# Interface mutations in a minibinder against a YwqK family antitoxin

Target, the YwqK family antitoxin of Helicobacter bilis: MLLKSVLMGFLSFSILHADTLKECKTEADKISGCVVKEYDENGKLMAEIPYLNDLFHGDMKYYTEDKKLLALVKAENGKIISSKCFDDKVLTDKDLTEIRREDINIEQEINYLKEICLSNDSK

Starting minibinder, 88 residues: MDLREVYEELKRAKEEKASPEEIMKLIRLARELSEDDDKYYDRLDSVIMMLKSAKQKKNKEKFYEALEKFIKKLEKIIKEIEEEKKKQ

Folding the sequences together gives this model.
């Protein structure tokens, strides 16, 4: 009896974290956990940015116009802990600085990531 | 220009309803002044995404809401920095 109750609690935590992250509707959602979805002018999904405790937390995913994963940036409590192109090429600190610039939009971030992740000389 | 001066300029810009373009220049400066300390930079960076998104969508109501959140976070960061200086 008690063993099953404990397992149910842990499974609930895992399921909620992995498959049920809702899209952010309010700022309060960013505290409890949600994903912000960024779209281009044509309505195509360009990025998914997960939040927890009002900070970046989880897998930040960037996409091409064809809905292919371009880059993956993992954050924990607001801190970037790993970053790579889809093909596992590691992004440099300079690359991260460029995509986090406050004076560019998400489309410009994607274009920058295409230049470094889809380069022929990197494959 | 130091972080407290940028904070005061941001408050003035909000009250005067300065353009998002002018405000983002101050946001850039605040981030540059905080980027040597990851614990402060990370707290600001998550709100900067909200500012960038609202500006791109030309949603002024959401932009100034995000600006208010940024200013509140920046105030807390400045108080923490000042308290750390008193302990040294």

The target site combines a hydrophobic patch (I49, Y51, L55, F56), a charged, largely loop segment from R100 to E109, and an acidic edge (E27, D54). Binder helix 3 lies across the middle, flanked by helices 2 and 4.

All structures are computed, and each change in binding is a prediction model's assessment of the interface, not a measurement. Each design is compared with the parent sequence, the best one so far. Mutated residues always belong to the binder.

## The central helix and its charged flanks

Design 1 is M50H/K52L. In the parent sequence, M50 touches target E27, while K52 hydrogen-bonds to the target R101 backbone, rests against E102 and pairs with E109. Predicted affinity decreases sharply, and the binder cannot be placed reliably. Leucine cannot make the polar bonds of lysine, a plausible cause, although H50 may contribute.

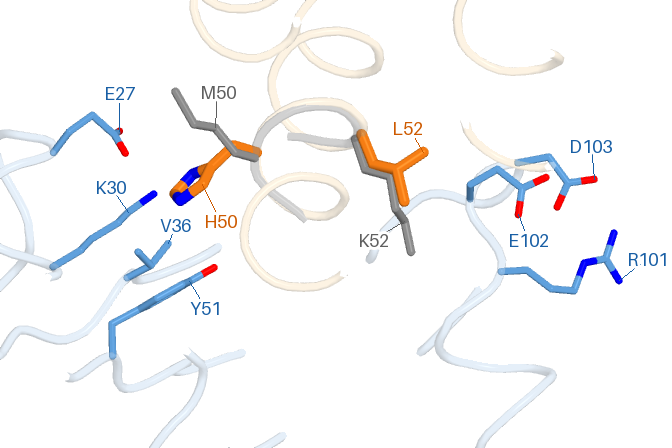
Binder M50->H/K52->L, overlaid on the parent pose, with old side chains in gray, new ones in orange and target residues, including E27, R101 and E102, in blue. Each close-up shows one of several predicted models, with close polar atoms joined by dashes; the text follows the consensus of the predictions, so the two can differ.

Design 2, K52->V/K69->Y, replaces the same lysine along with K69, which forms salt bridges to target E27 and D54. The calculation strongly disfavors it. No dependable pose emerges, perhaps because two acidic regions of the target lose their positive partners at once.

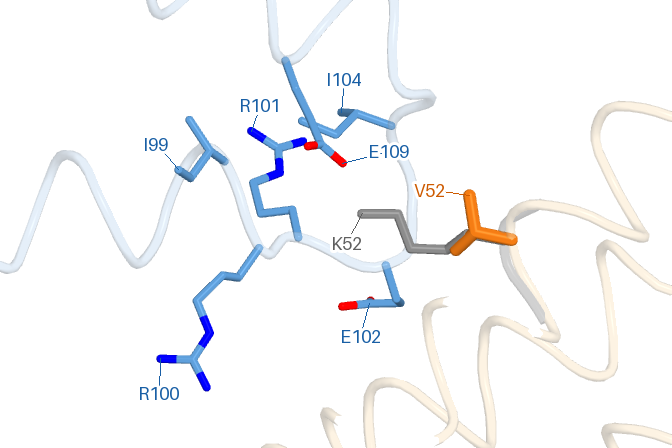
Binder K52->V, overlaid on the parent pose, near target R101, E102 and E109.

Design 3 carries Y41->F/S46->D. Y41 lies against target R100, and S46 contacts target L55 and F56, with a backbone hydrogen bond to Y51. Predicted binding is much weaker, and the pose is uncertain. A carboxylate is probably costly to bury in this hydrophobic patch, though its effect is not separated from that of F41.

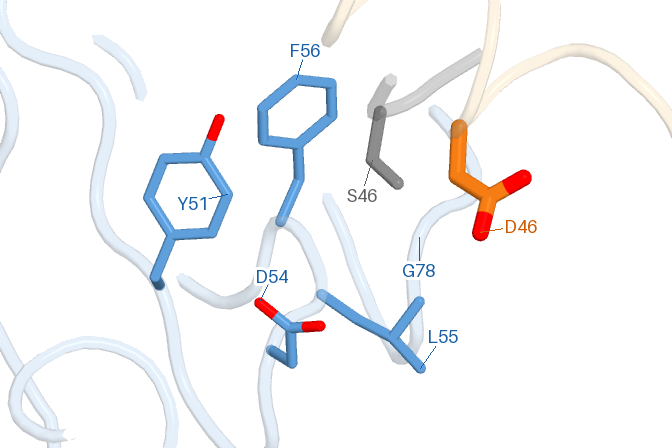
Binder S46->D beside target Y51, L55 and F56.

Design 4, D42->T/K52->I/K69->R, alters both salt-bridging lysines and D42, which touches target G78 and K79. The combination is predicted to be highly deleterious and yields no reliable complex. Arginine preserves the charge at position 69, so that charge appears insufficient to offset the other changes.

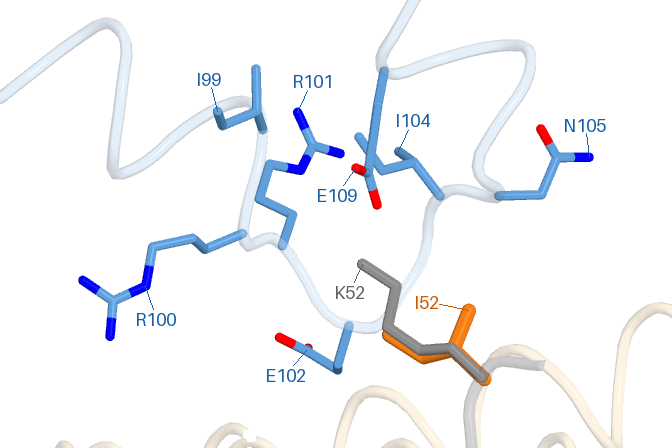
Binder K52->I, overlaid on the parent pose, near target R100, E102 and E109.

Design 5, R28->Q, replaces an arginine that pairs with target E102 and D103. The mutation is predicted to be neutral and is not retained. Glutamine only grazes the two acids, which suggests that these salt bridges are dispensable or that small contact shifts along helix 3 compensate.

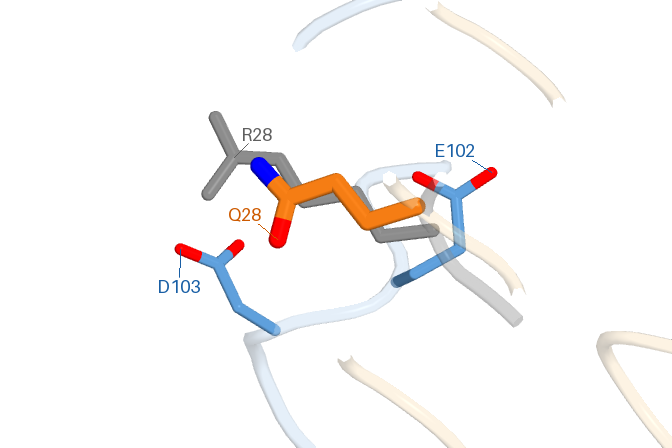
Binder R28->Q beside target E102 and D103.

Design 6, K52->L/K69->L, substitutes the lysines paired with target E109 and with target E27 and D54. Predicted affinity falls steeply, leaving no trustworthy pose. Leucine, valine and isoleucine at position 52 all accompany large losses, suggesting a need for the amino group, although none is tested alone.

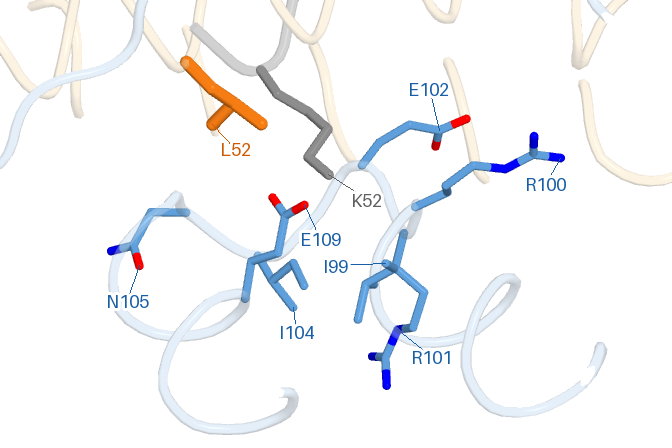
Binder K52->L near target R101, E102 and E109.

## Helix 4 and the target surface around E27

Design 7, K62->E, changes a helix 4 residue with no persistent target contact. Predicted binding is stronger, and this becomes the parent sequence. E62 forms a salt bridge with target K30, which apparently outweighs its proximity to target E27. Binder M50 also gains contacts with target K30 and Y51.

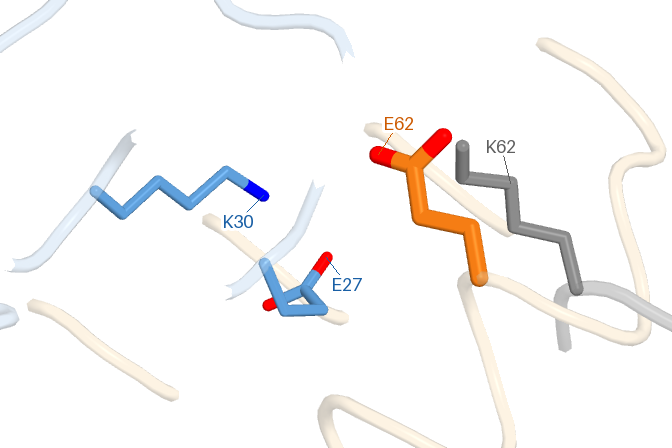
Binder K62->E with target E27 and K30.

Design 8 is R28->H/I48->L/K69->F. R28 contacts target E102 and D103, I48 brushes target E102, and K69 bridges target E27 and D54 while bonding to the E27 backbone. The set is strongly disfavored by the calculation, with no well-defined pose. Placing an uncharged ring against the acidic edge is a likely cause, but the mutations cannot be separated.

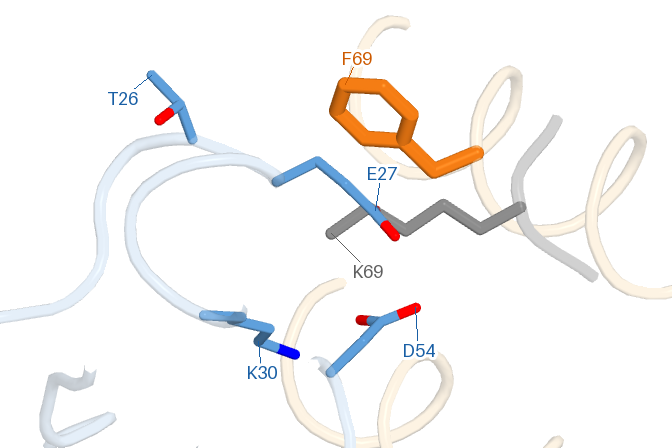
Binder K69->F near target E27, K30 and D54.

Design 9 introduces M49->Y/E65->A. M49 sits against target F56 and R100, and E65 touches the similarly charged target E27. Predicted affinity increases, and both mutations are carried forward. Y49 meets target I49 and F56, while A65 still touches target E27. Aromatic packing, relief of charge repulsion or both may account for the gain.

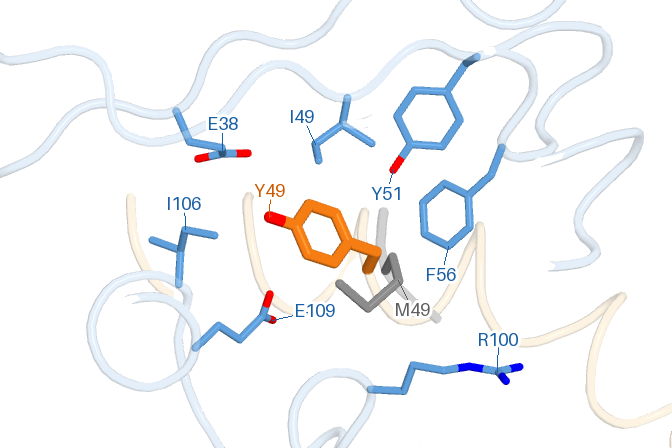
Binder M49->Y among target I49, F56 and R100.

## Helix 3, its adjoining loop and the hydrophobic patch

Design 10 is R28->H/D45->V/Q56->H. R28 touches target E102, D45 pairs with target R100, and Q56 lies against target N105. Predicted binding is essentially unchanged, so the parent sequence stands. H28 hydrogen-bonds to target E102, V45 contacts target F56 and R100, and H56 reaches the target Y39 backbone, I106 and E107. These contacts may simply balance those given up.

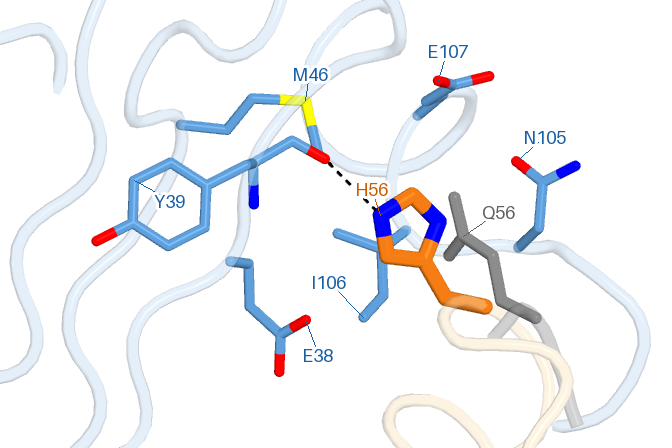
Binder Q56->H near target Y39, N105, I106 and E107.

Design 11, D45->Y/S46->N, replaces the aspartate paired with target R100 and the serine that sits among target Y51, L55 and F56. It is predicted to be strongly deleterious. Y45 leans on target F56 and R100 without a salt bridge, and N46 lacks the hydrogen bonds to target Y51 and F56. Two larger neighboring side chains may fit poorly in this pose.

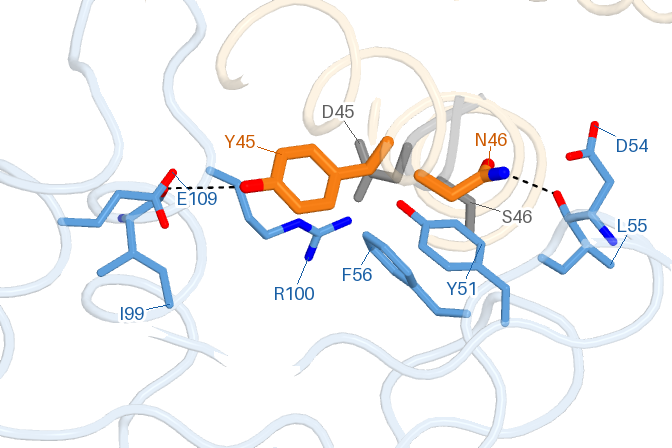
Binder D45->Y/S46->N with target Y51, L55, F56 and R100.

Design 12, S46->N/K79->E, combines the same serine mutation with a charge reversal at binder K79, which has no stable target contact. Predicted affinity decreases greatly. N46 bonds to the target F56 backbone but not to target Y51, and E79 makes no lasting contact. Asparagine seems a poor fit in this setting, although an indirect effect of E79 remains possible.

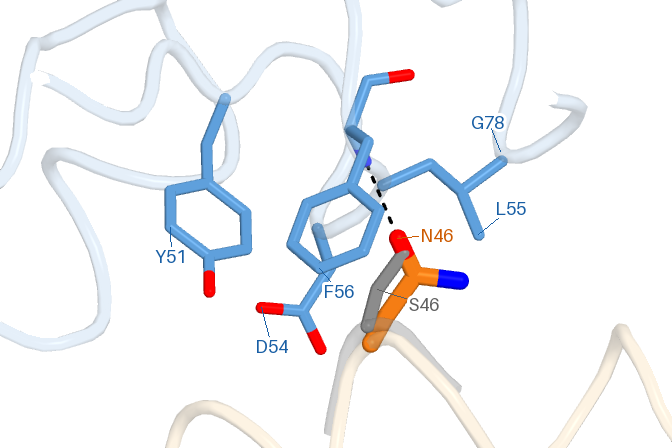
Binder S46->N beside target Y51, F56 and G78.

Design 13 carries Y41->I/K69->R. Y41 makes only glancing contact with target R100, and K69 pairs with target E27 and D54. Predicted binding is weaker. R69 keeps both salt bridges, but I41 has no steady partner, and binder E62 and A65 lose their links to target K30 and E27. Charge alone may therefore not be enough to seat helix 4.

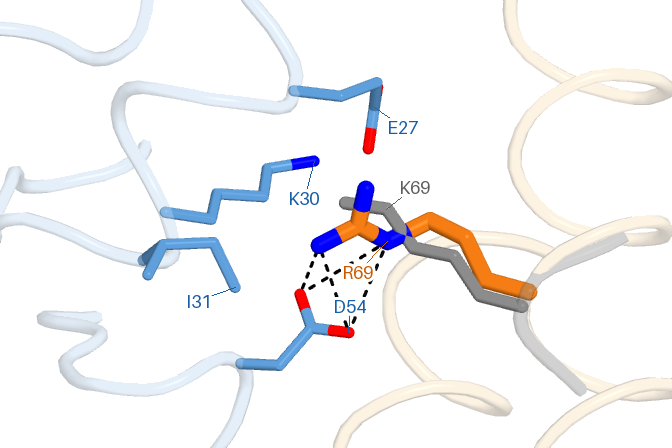
Binder K69->R near target E27, K30 and D54.

Design 14 is S46->N/S53->H/K57->R. S46 bonds to target Y51 and F56, S53 bonds to target E38, and K57 has no regular partner. The calculation favors this design, and all three mutations enter the parent sequence. In a shifted pose, N46 hydrogen-bonds to the backbone of target F56 and G78. H53 bonds to target E38 and E109 and touches I106, while R57 engages the target Y39 backbone and E107. The new anchors at 53 and 57 may reposition the helix so that asparagine now fits, which would explain the contrast with designs 11 and 12.

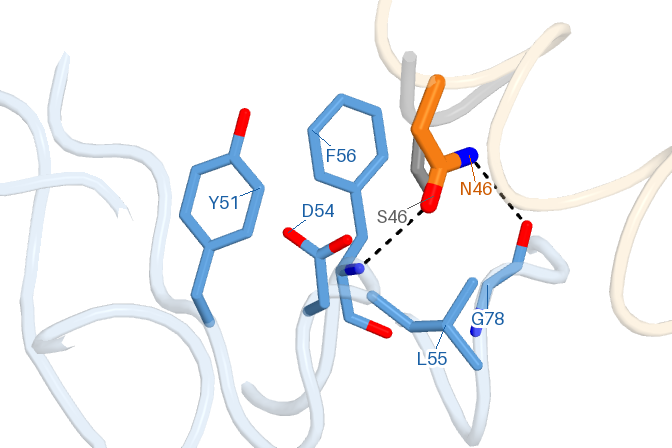
Binder S46->N with target L55, F56 and G78.

Design 15, N46->S/R57->L, changes the asparagine bonded to target F56 and G78 and the arginine bonded to target Y39 and E107. A large decrease in predicted affinity follows. S46 touches the same residues without the hydrogen bonds, and L57 finds no stable partner. The shifted pose probably depends on one or both sets of polar contacts.

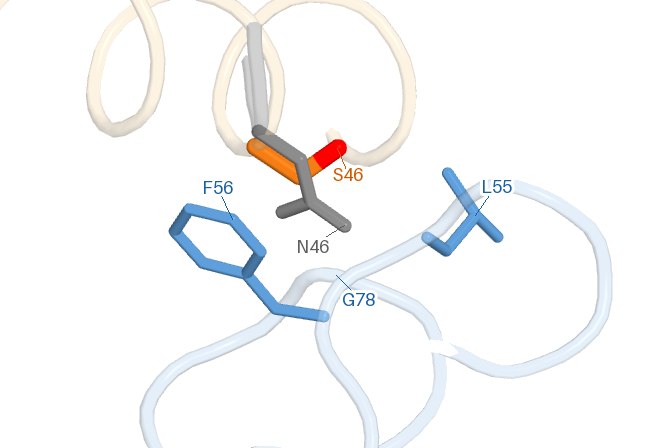
Binder N46->S beside target L55, F56 and G78.

Design 16 is R31->M/Y49->M/R57->Q. R31 pairs with target E102 and R57 with target E107. Y49 now nestles among target F56, M60 and R100 and hydrogen-bonds to Y62 and E109. Predicted binding is far weaker, and no reliable placement is found. Removing two positive charges and the tyrosine's ring and hydroxyl plausibly loosens several parts of the interface together.

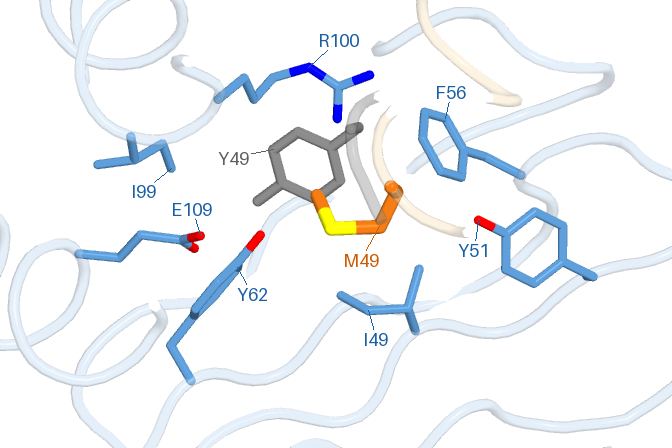
Binder Y49->M among target F56, Y62, R100 and E109.

## The binder scaffold and the interface rim

Design 17, S34->V/L44->I, changes residues in helices 2 and 3 that have no sustained contact with the target. The pair is predicted to be beneficial and is retained. Neither new side chain engages the target, although binder K55 gains a hydrogen bond to the target E102 backbone. Local contacts do not explain the result; altered packing within the binder is one possibility.

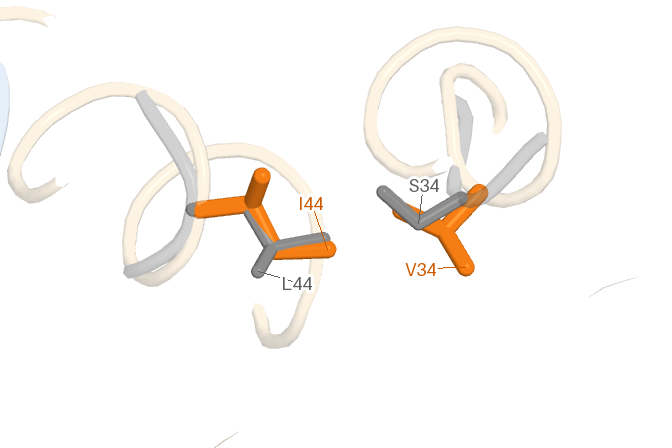
Binder S34->V/L44->I, with no target residue close enough to be drawn.

Design 18 is D42->S/K69->Y/K73->E. D42 pairs with target K79, K69 with target E27, and K73 with target E27 and D54. The calculation strongly disfavors it. The pose shifts, Y69 rests on target L55, and S42 and E73 lack steady contacts. The lost salt bridges are the likely cause, perhaps compounded by a negative charge facing the acidic edge.

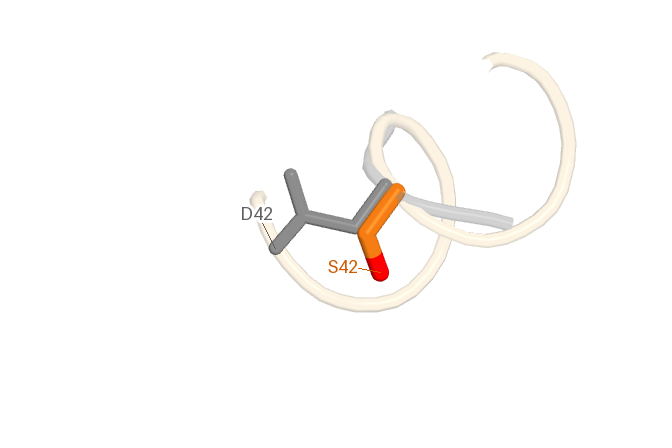
Binder D42->S, with the parent binder overlaid on the new pose and no target residue close enough to be drawn.

## The whole interface

The best sequence overall is design 17: MDLREVYEELKRAKEEKASPEEIMKLIRLARELVEDDDKYYDRIDNVIYMLKHAKQRKNKEEFYAALEKFIKKLEKIIKEIEEEKKKQ

It carries S34->V/L44->I/S46->N/M49->Y/S53->H/K57->R/K62->E/E65->A. Its predicted binding is much stronger than that of the starting minibinder, and its interface is modelled with confidence.

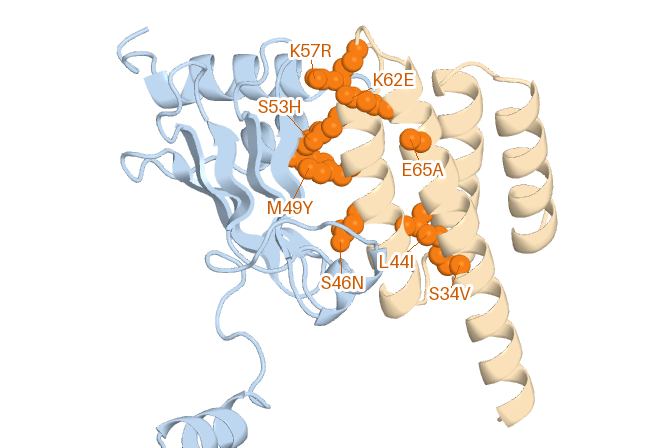
The final complex, with the target in pale blue, the binder in pale orange and side chains that differ from the start as orange spheres.

The predictions favor a central helix that covers the hydrophobic patch and hydrogen-bonds around it. Binder Y49 and M50 supply aromatic and nonpolar surface against target F56, and the tyrosine also bonds to target Y62 and E109. Lysine at binder position 52 reaches both target E109 and nearby backbone. Asparagine at 46 is favored only in the company of H53 and R57, which offer polar groups to target E38, E109 and E107.

Around this center, the predictions favor complementary charge: binder K69 and K73 facing the acidic edge, R31 facing target E102, and D38 and D42 facing target K79. They also favor glutamate at binder position 62, a small neutral residue at 65, and V34 with I44 in the scaffold, while position 28 tolerates other polar residues. Most of these preferences are inferred from grouped mutations or modelled contacts, since only K62->E shows a gain in isolation. With that caveat, the calculations argue against aliphatic residues at 52, replacement of K69, aspartate at 46 and loss of the positive charge at 57.